# Designing a minibinder against an actinomycete thiol-specific antioxidant protein

A cysteine, set between a tryptophan and the start of a helix, is the landmark of this binding site. Around it lie several loops and a scattering of charged side chains. The target is an Actinomycetes protein annotated as alkyl hydroperoxide reductase/thiol-specific antioxidant/Mal allergen, and the binder has 63 residues. All structures and binding effects here are predicted by computation, and none is measured in a laboratory.

Target sequence: MKRILAAVLASVCVLAGCSTGNDAVSQGSNFEFVAPGGKTDILYEGADRQPIPNLSGDDLMTEGKTISVADYAGKVVVINIWGQWCAPCRTEAPELEKLYLAHQANGVQVLGLDVRDDDRSAPQDFVRNRQLTYPSIYDPPGRSLLQLSGYPRNVVPSTIILDKQQRVAAVYLRSILASDIEPVVQRLAAE

Starting binder sequence: MTLEEALEKGQFDQELFDLIAKDLGIDVDEVSRLYLKHHKEFGDGYREYNRKMYEYFKKIVAQ

Co-folded model of the target and the binder:
Amino acid sequence: MKRILAAVLASVCVLAGCSTGNDAVSQGSNFEFVAPGGKTDILYEGADRQPIPNLSGDDLMTEGKTISVADYAGKVVVINIWGQWCAPCRTEAPELEKLYLAHQANGVQVLGLDVRDDDRSAPQDFVRNRQLTYPSIYDPPGRSLLQLSGYPRNVVPSTIILDKQQRVAAVYLRSILASDIEPVVQRLAAE
Amino acid sequence: MTLEEALEKGQFDQELFDLIAKDLGIDVDEVSRLYLKHHKEFGDGYREYNRKMYEYFKKIVAQ
């Protein structure tokens, strides 16, 4: 009886161990950026909306504090990819602030992703000088964008809009006015 | 990259804006402001509309 029980337990452990180690869909779907070729403005509906990978990094204005997209679960999130070196980014930033102030009480968050600013003080000074009130992730190498397979990392600025379920609902591969995206943001907030 | 190559590439990026600014003899921040003010005139297709954008800005600057 002890030898038979030992054999059965060994067989069960082998089966369980093999399944959990090799075939686990551990931690998310593969994100793949899909766009109509040559379009700046892309809207995704229903099943075409993909969960965003959790983008995270050091807070630009609060060194040593980690912020992430997941921190804003349940909100519409406007992710703005920018750099202080980028003229159209500098011109667009007041529009993102305007959008944020108008809609934050309705569950809309703006989150910057600061890329290619090797000197941290330059984008910090820009945020202070323009009095931007929304946070940014500080990511000089743009490492967060590597999780967005196929996303055009060299198009700066660009804007990704998440629905309340952390799925990509829109992408703008250009600078924007607040009025360009306000209808989409309001619609997503009401879903 | 030349301005012609950047217009044909069709991506919205700093290099395109720098090349337009250089060609028109204006500040790249002014190119950025002109874009935001007038972008609806060009549509949302990079490759089809970058030349429209550049030609439109040439007219404005020449006035």
């Amino acid at each position: 009886m002890k030898r038979i029980l030992a054999a059965v337990l060994a067989s069960v452990c082998v089966l369980a161990g093999c399944s959990t180690g090799n075939d686990a869909v551990s931690q998310g779907s593969n994100f793949e950026f899909v766009a109509p070729g040559g379009k700046t403005d892309i809207l995704y509906e229903g099943a075409d909306r993909q969960p965003i990978p959790n983008l995270s990094g050091d807070d630009l204005m609060t060194e040593g504090k980690t912020i992430s997209v997941a921190d804003y679960a349940g909100k519409v999130v406007v992710i703005n990819i920018w750099g202080q070196w980028c003229a159209p980014c500098r011109t667009e930033a007041p529009e993102l602030e305007k959008l944020y102030l108008a809609h934050q009480a309705n569950g809309v968050q703006v989150l910057g992703l600061d890329v290619r600013d090797d000197d941290r003080s330059a984008p910090q000074d820009f945020v202070r000088n323009r009095q931007l009130t929304y946070p940014s992730i500080y990511d000089p190498p743009g490492r967060s964008l590597l999780q967005l397979s196929g996303y055009p990392r060299n198009v700066v600025p660009s804007t990704i809009i998440l629905d309340k379920q952390q799925r990509v609902a829109a992408v703008y591969l250009r600078s924007i006015l607040a009025s360009d995206i306000e209808p989409v943001v309001q619609r997503l907030a009401a879903e | 990259m030349t301005l012609e190559e950047a217009l044909e590439k069709g991506q919205f990026d700093q290099e395109l804006f720098d090349l337009i600014a250089k060609d028109l003899g204006i500040d790249v921040d002014e190119v950025s402001r002109l874009y935001l003010k007038h972008h609806k005139e060009f549509g949302d297709g990079y490759r089809e509309y970058n030349r429209k954008m550049y030609e439109y800005f040439k007219k404005i600057v020449a006035q």

Mutations always refer to the binder. Each design is made from the best design so far, and its mutations carry forward only if it improves on that design.

## 1. p.Asp29Gly and p.Tyr46Leu

The p.Asp29Gly and p.Tyr46Leu variant should bind far less tightly than the starting design, according to the prediction. Glycine removes the salt bridge from the binder's third helix to target Arg90. At loop position 46, leucine keeps the backbone hydrogen bond to target Gly38 but loses the tyrosine's packing against target Lys39 and Leu173. Either loss could be responsible.

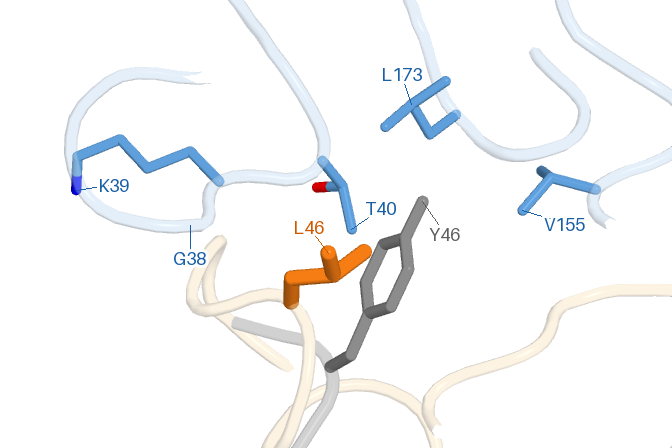
p.Tyr46Leu near target Gly38, Lys39, Thr40 and Leu173, with the old side chain gray, the new one orange and target residues blue. These views use one predicted model apiece and draw its polar contacts as dashes; a bond that most other predictions lack is treated as absent in the text.

## 2. p.Leu36Ile

In the model, the p.Leu36Ile variant looks like a much worse binder than the best design so far. Binder Leu36, in the third helix, nestles among target Thr91, Glu92, Ser175, Ile176 and Leu177. With isoleucine, no reliable binding arrangement emerges. The side chains are equal in size, so branching closer to the backbone probably spoils the fit.

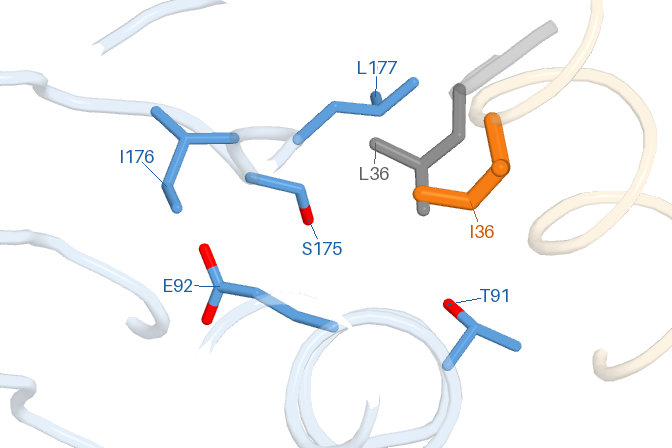
p.Leu36Ile among target Thr91, Glu92, Ser175, Ile176 and Leu177.

## 3. p.Phe17His and p.Asp29Trp

If p.Phe17His and p.Asp29Trp go ahead, the best design so far is predicted to remain much the better binder. Histidine, in the binder's second helix, still meets target Pro88 but is more polar than phenylalanine. Tryptophan lies against target Ala87 and Arg90 without replacing the salt bridge. Lost charge pairing may contribute, though neither mutation is tested alone.

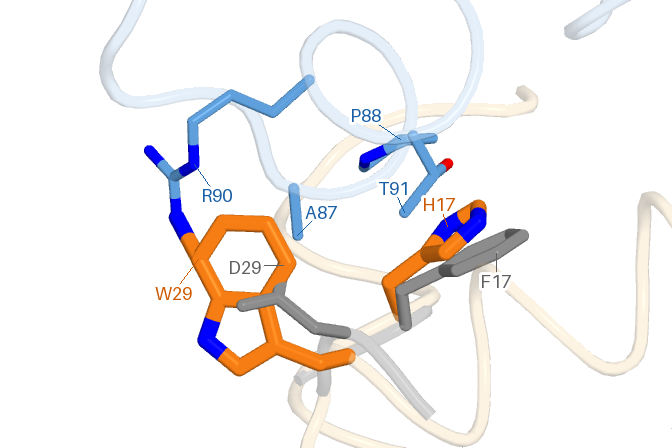
p.Asp29Trp and p.Phe17His beside target Ala87, Pro88 and Arg90.

## 4. p.Gln14His and p.Leu36Ile

With p.Gln14His and p.Leu36Ile in place, the binder is expected to hold the target far more loosely. Binder Gln14, in the second helix, rests on target Trp85 and Cys86 and hydrogen-bonds to the backbone of target Ala87. The variant cannot be placed with confidence. Since p.Leu36Ile does that by itself, the histidine's effect is unknown.

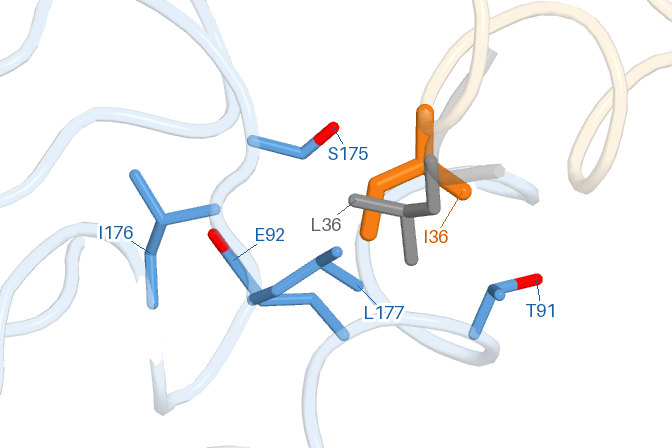
p.Leu36Ile with target Thr91, Glu92 and Ser175 to Leu177.

## 5. p.Asp13Asn

From what the model says, p.Asp13Asn likely enhances binding. The loop aspartate only grazes target Asn154 and Val156, whereas asparagine hydrogen-bonds to the Asn154 backbone. Binder Phe12 also gains a backbone hydrogen bond with target Val156. An amide can donate a hydrogen bond where a carboxylate cannot, which may help seat this loop. The mutation carries forward.

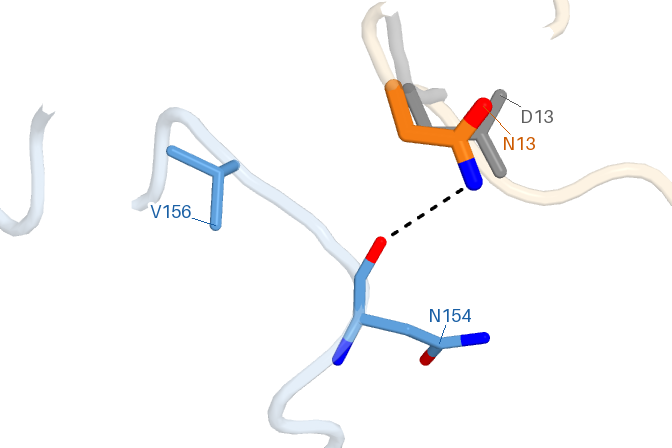
p.Asp13Asn next to target Asn154 and Val156.

## 6. p.Val28Ile

The p.Val28Ile variant should, by prediction, bind less tightly than the best design so far. Both valine and isoleucine touch target Ala87 from the binder's third helix, so the contacts do not explain the decline. There may be little room for the extra carbon.

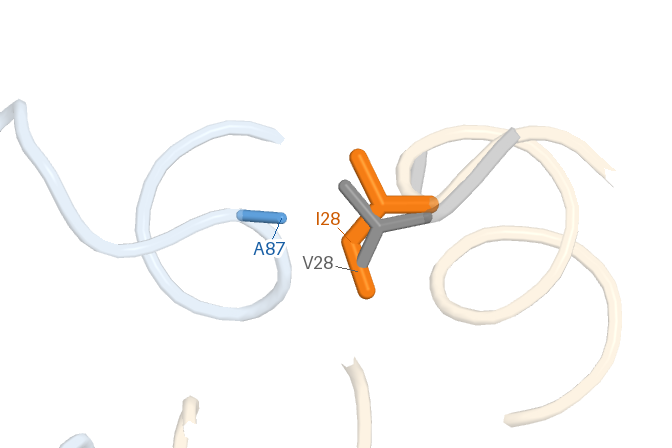
p.Val28Ile beside target Ala87.

## 7. p.Leu36Trp

The p.Leu36Trp variant looks like a far worse binder in the prediction. Leucine fits against target Thr91, Ser175, Ile176 and Leu177, while the bulky indole leaves the complex without a dependable arrangement. Together with the isoleucine result, this suggests that the spot demands a particular shape as well as hydrophobicity.

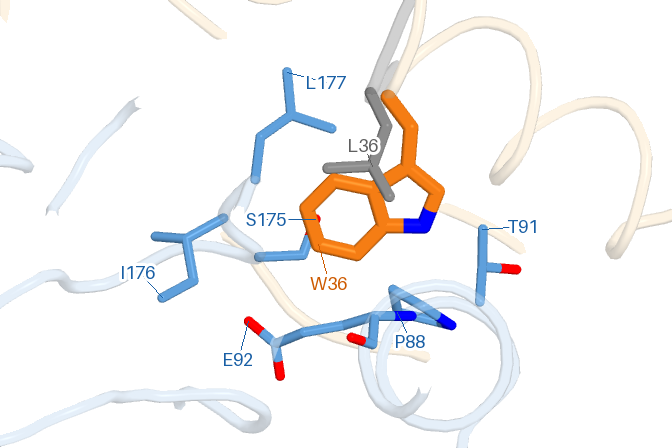
p.Leu36Trp, overlaid on the earlier design's pose, with target Thr91, Ser175, Ile176 and Leu177.

## 8. p.Gly45Asn

If p.Gly45Asn goes ahead, the best design so far is predicted to be outperformed. Glycine and asparagine alike only brush target Gly38 from this binder loop, although binder Tyr49 now reaches target Thr40. Direct contacts explain little, and asparagine may instead restrain the loop in a useful shape. The mutation is kept.

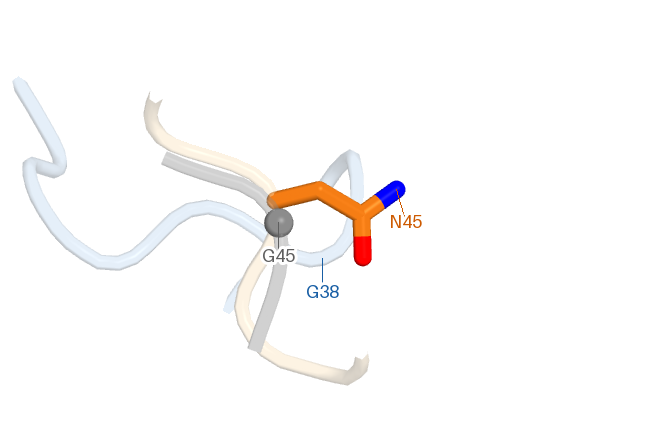
p.Gly45Asn near target Gly38.

## 9. p.Ser32Thr and p.Asp44Arg

Once p.Ser32Thr and p.Asp44Arg are introduced, modelled binding becomes far weaker, and the binder's position is uncertain. Binder Ser32 sits against target Thr91, where threonine's added methyl could crowd the third helix. Binder Asp44 forms a salt bridge with target Lys39, so arginine brings like charges together. The two effects cannot be separated here.

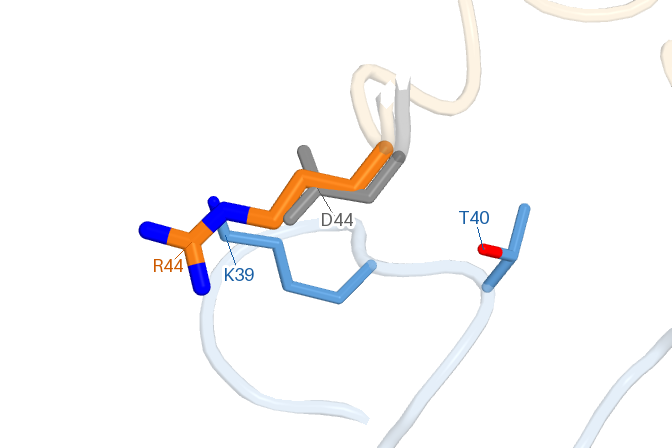
p.Asp44Arg, overlaid on the earlier design's pose, near target Lys39 and Thr40.

## 10. p.Phe12Asn

The model indicates that p.Phe12Asn likely diminishes binding greatly. This loop phenylalanine packs against target Pro88, Pro157, Arg174 and Ser175, and its backbone bonds to target Val156. Asparagine hardly reaches the surface, and binder Asn13 loses its hydrogen bond too. A small polar group appears unable to anchor the loop as the ring does.

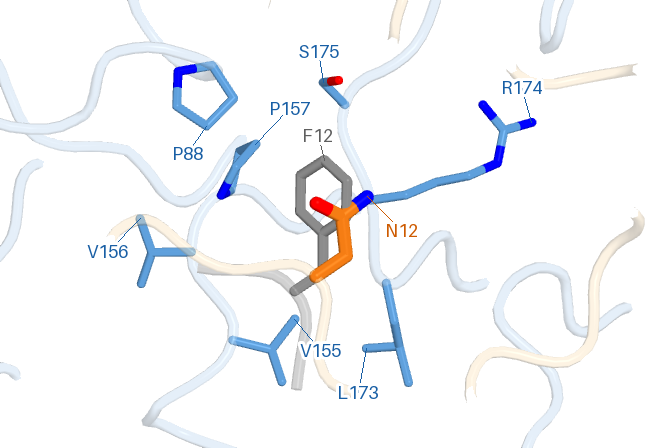
p.Phe12Asn with target Pro88, Val156, Pro157, Arg174 and Ser175.

## 11. p.Phe17Ile

The p.Phe17Ile variant should have lower predicted affinity than the best design so far. Isoleucine still touches target Pro88, but binder Tyr35 leaves target Ser175 and binder Tyr46 leaves target Leu173. Aromatic rings pack well against proline, so the branched side chain may seat the binder less well.

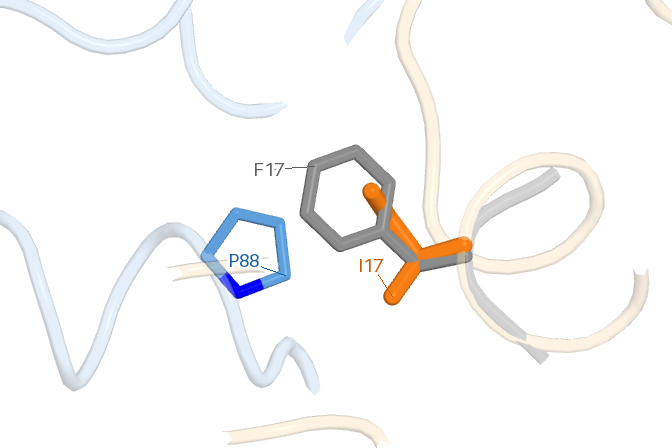
p.Phe17Ile against target Pro88.

## 12. p.Phe12Glu

Computationally, the p.Phe12Glu variant looks like a much poorer binder. Glutamate merely skims target Asn154, giving up the ring's packing and the backbone bond to target Val156. It forms no salt bridge with nearby target Arg174, and binder Asn13 again lets go. This position seems to need nonpolar bulk.

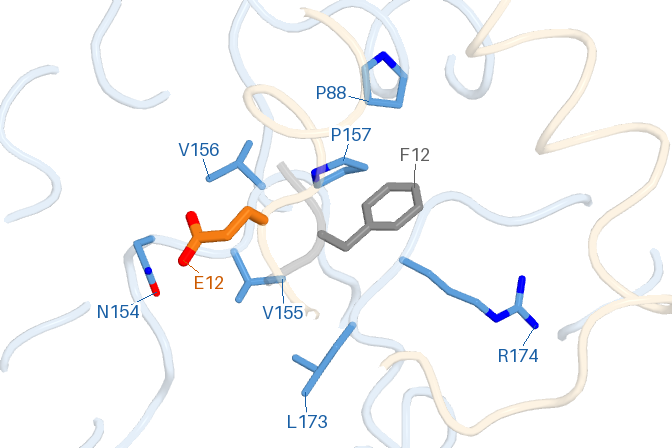
p.Phe12Glu near target Asn154, Val156, Pro157 and Arg174.

## 13. p.Phe12Gln and p.Leu36Ile

If p.Phe12Gln and p.Leu36Ile go ahead, the best design so far is expected to stay far ahead as a binder. The mutations disturb packing on target Pro157 and Leu177, respectively, and no convincing complex emerges. Glutamine resembles the other polar replacements at position 12, but isoleucine alone could account for the result.

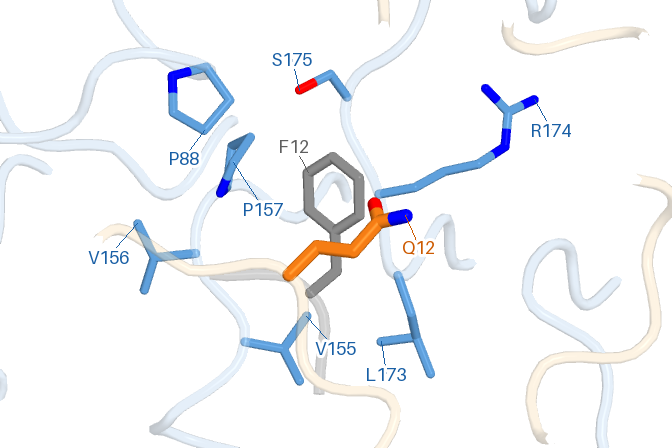
p.Phe12Gln, overlaid on the earlier design's pose, with target Pro88, Pro157, Arg174 and Ser175.

## 14. p.Asp44Tyr and p.Tyr49Arg

Once p.Asp44Tyr and p.Tyr49Arg are in place, the binder is predicted to bind more tightly. Binder Tyr44 gives up the salt bridge with target Lys39 but packs against target Asp41 and Arg174 and adds backbone hydrogen bonding to target Thr40. In the binder's fourth helix, Arg49 trades packing on target Thr40 and Arg174 for a hydrogen bond to the backbone of target Leu173.

Binder Phe12 and Asn45 also gain hydrogen bonds to the backbones of target Asn154 and Gly37, respectively. The new contacts apparently outweigh the lost charge pair. Both mutations carry forward, and neither can be credited alone.

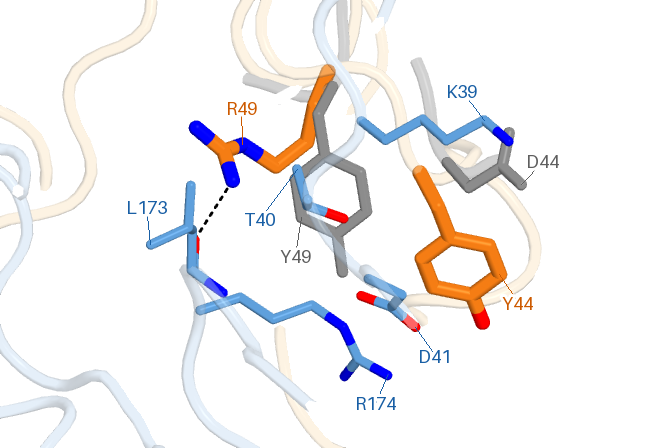
p.Asp44Tyr and p.Tyr49Arg with target Lys39, Thr40, Asp41, Leu173 and Arg174.

## 15. p.Val28Ile and p.Tyr35Arg

From what the model says, p.Val28Ile with p.Tyr35Arg likely weakens binding sharply, leaving no well-defined complex. Binder Tyr35, in the third helix, lies against target Arg174, which could repel another arginine. Isoleucine beside target Ala87 is already unfavorable in an earlier design, so the arginine may only add to that cost.

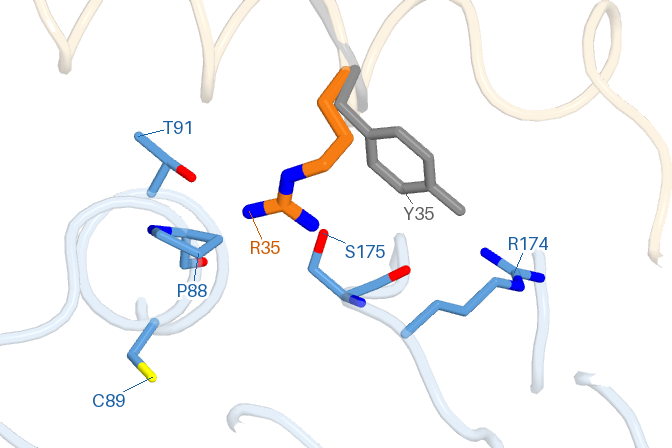
p.Tyr35Arg, overlaid on the earlier design's pose, near target Arg174 and Ser175.

## 16. p.Asp29Glu

The p.Asp29Glu variant should bind about as well as the best design so far, the model suggests. Glutamate preserves the salt bridge with target Arg90, whose flexible side chain presumably accommodates the longer acid. The binder keeps Asp29.

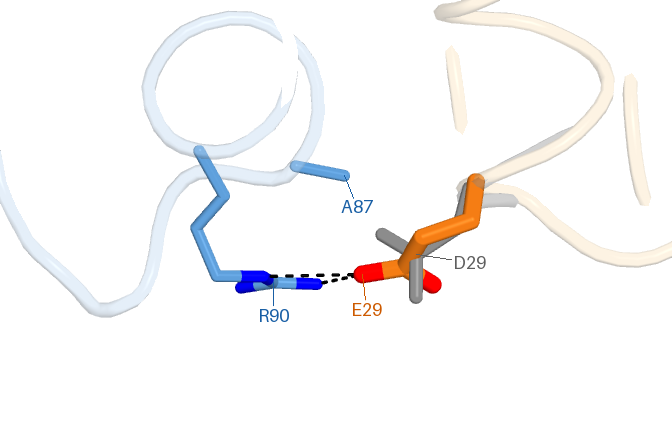
p.Asp29Glu beside target Ala87 and Arg90.

## 17. p.His39Tyr and p.Tyr44Trp

In the prediction, the p.His39Tyr and p.Tyr44Trp variant looks like neither a better nor a worse binder. Tyrosine at position 39, in the third helix, retains the hydrogen bond to target Asp180 and adds packing there and on target Arg174 and Leu177. Tryptophan stays against target Asp41 but loses Arg174 and some hydrogen bonding to Thr40. Gains and losses may cancel, and neither mutation is kept.

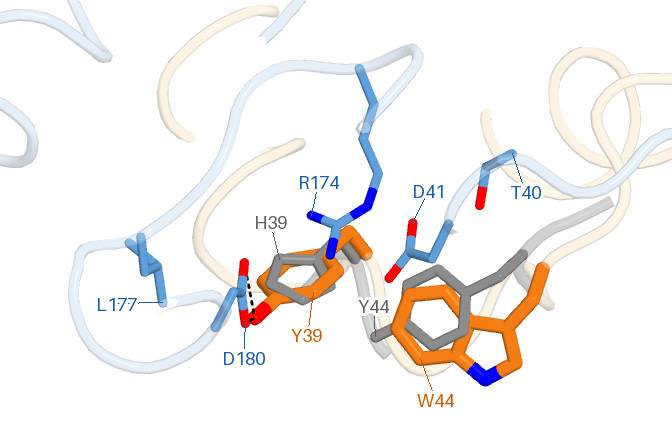
p.Tyr44Trp and p.His39Tyr with target Thr40, Asp41, Arg174, Leu177 and Asp180.

## 18. p.Phe12Met

If p.Phe12Met goes ahead, the best design so far is predicted to remain the better binder. Methionine preserves packing on target Pro157, Arg174 and Ser175 but loses the backbone hydrogen bonds with target Asn154 and Val156. The penalty is smaller than for asparagine or glutamate, suggesting that nonpolar bulk does part of the job and a rigid ring positions the loop better.

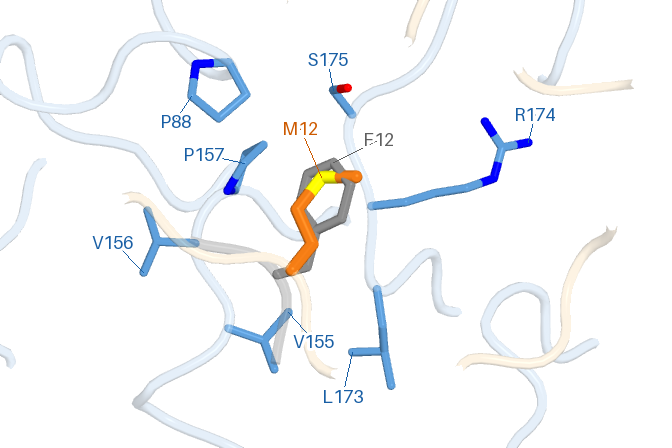
p.Phe12Met with target Val156, Pro157, Arg174 and Ser175.

## The resulting binder

The overall best is design 14, carrying p.Asp13Asn, p.Asp44Tyr, p.Gly45Asn and p.Tyr49Arg. It is predicted to bind far better than the start, with a confidently modelled interface.

Final binder sequence: MTLEEALEKGQFNQELFDLIAKDLGIDVDEVSRLYLKHHKEFGYNYRERNRKMYEYFKKIVAQ

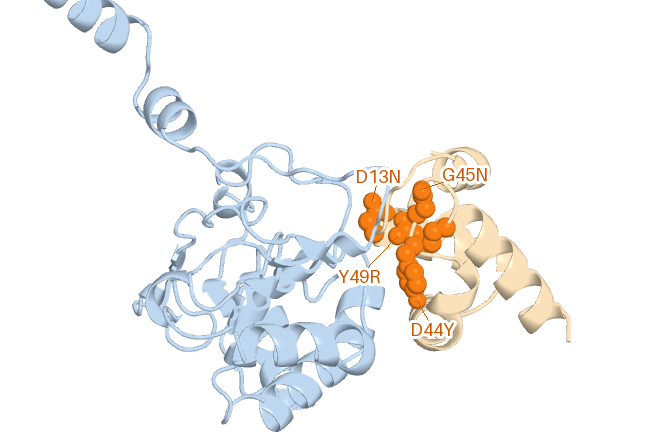
The final complex, with the target pale blue, the binder pale orange and side chains that differ from the start as orange spheres.

## What this target wants from a binder

The predictions favor two hydrophobic anchors on the binder: Phe12 against target Pro157, Arg174 and Ser175, and Leu36 between target Thr91 and Ser175 to Leu177. Beside the cysteine, they prefer binder Phe17 on target Pro88 and the compact binder Val28 on target Ala87. Binder Gln14, Ser32, Tyr35 and Tyr46 also line the interface, but change only in pairs, so their individual requirements remain uncertain.

Around these anchors, the favored binder has asparagine at 13 to bond with the target backbone, asparagine at 45, and Tyr44 together with Arg49. Either acid suits position 29 opposite target Arg90, and a hydrogen-bonding side chain at 39 partners target Asp180.

The predictions argue against polar residues at binder position 12, tryptophan at 36, and isoleucine at 17, 28 or 36. With less certainty, they also discourage removing the acid at 29 or placing arginine at 35 or 44, next to the target's own positive charges.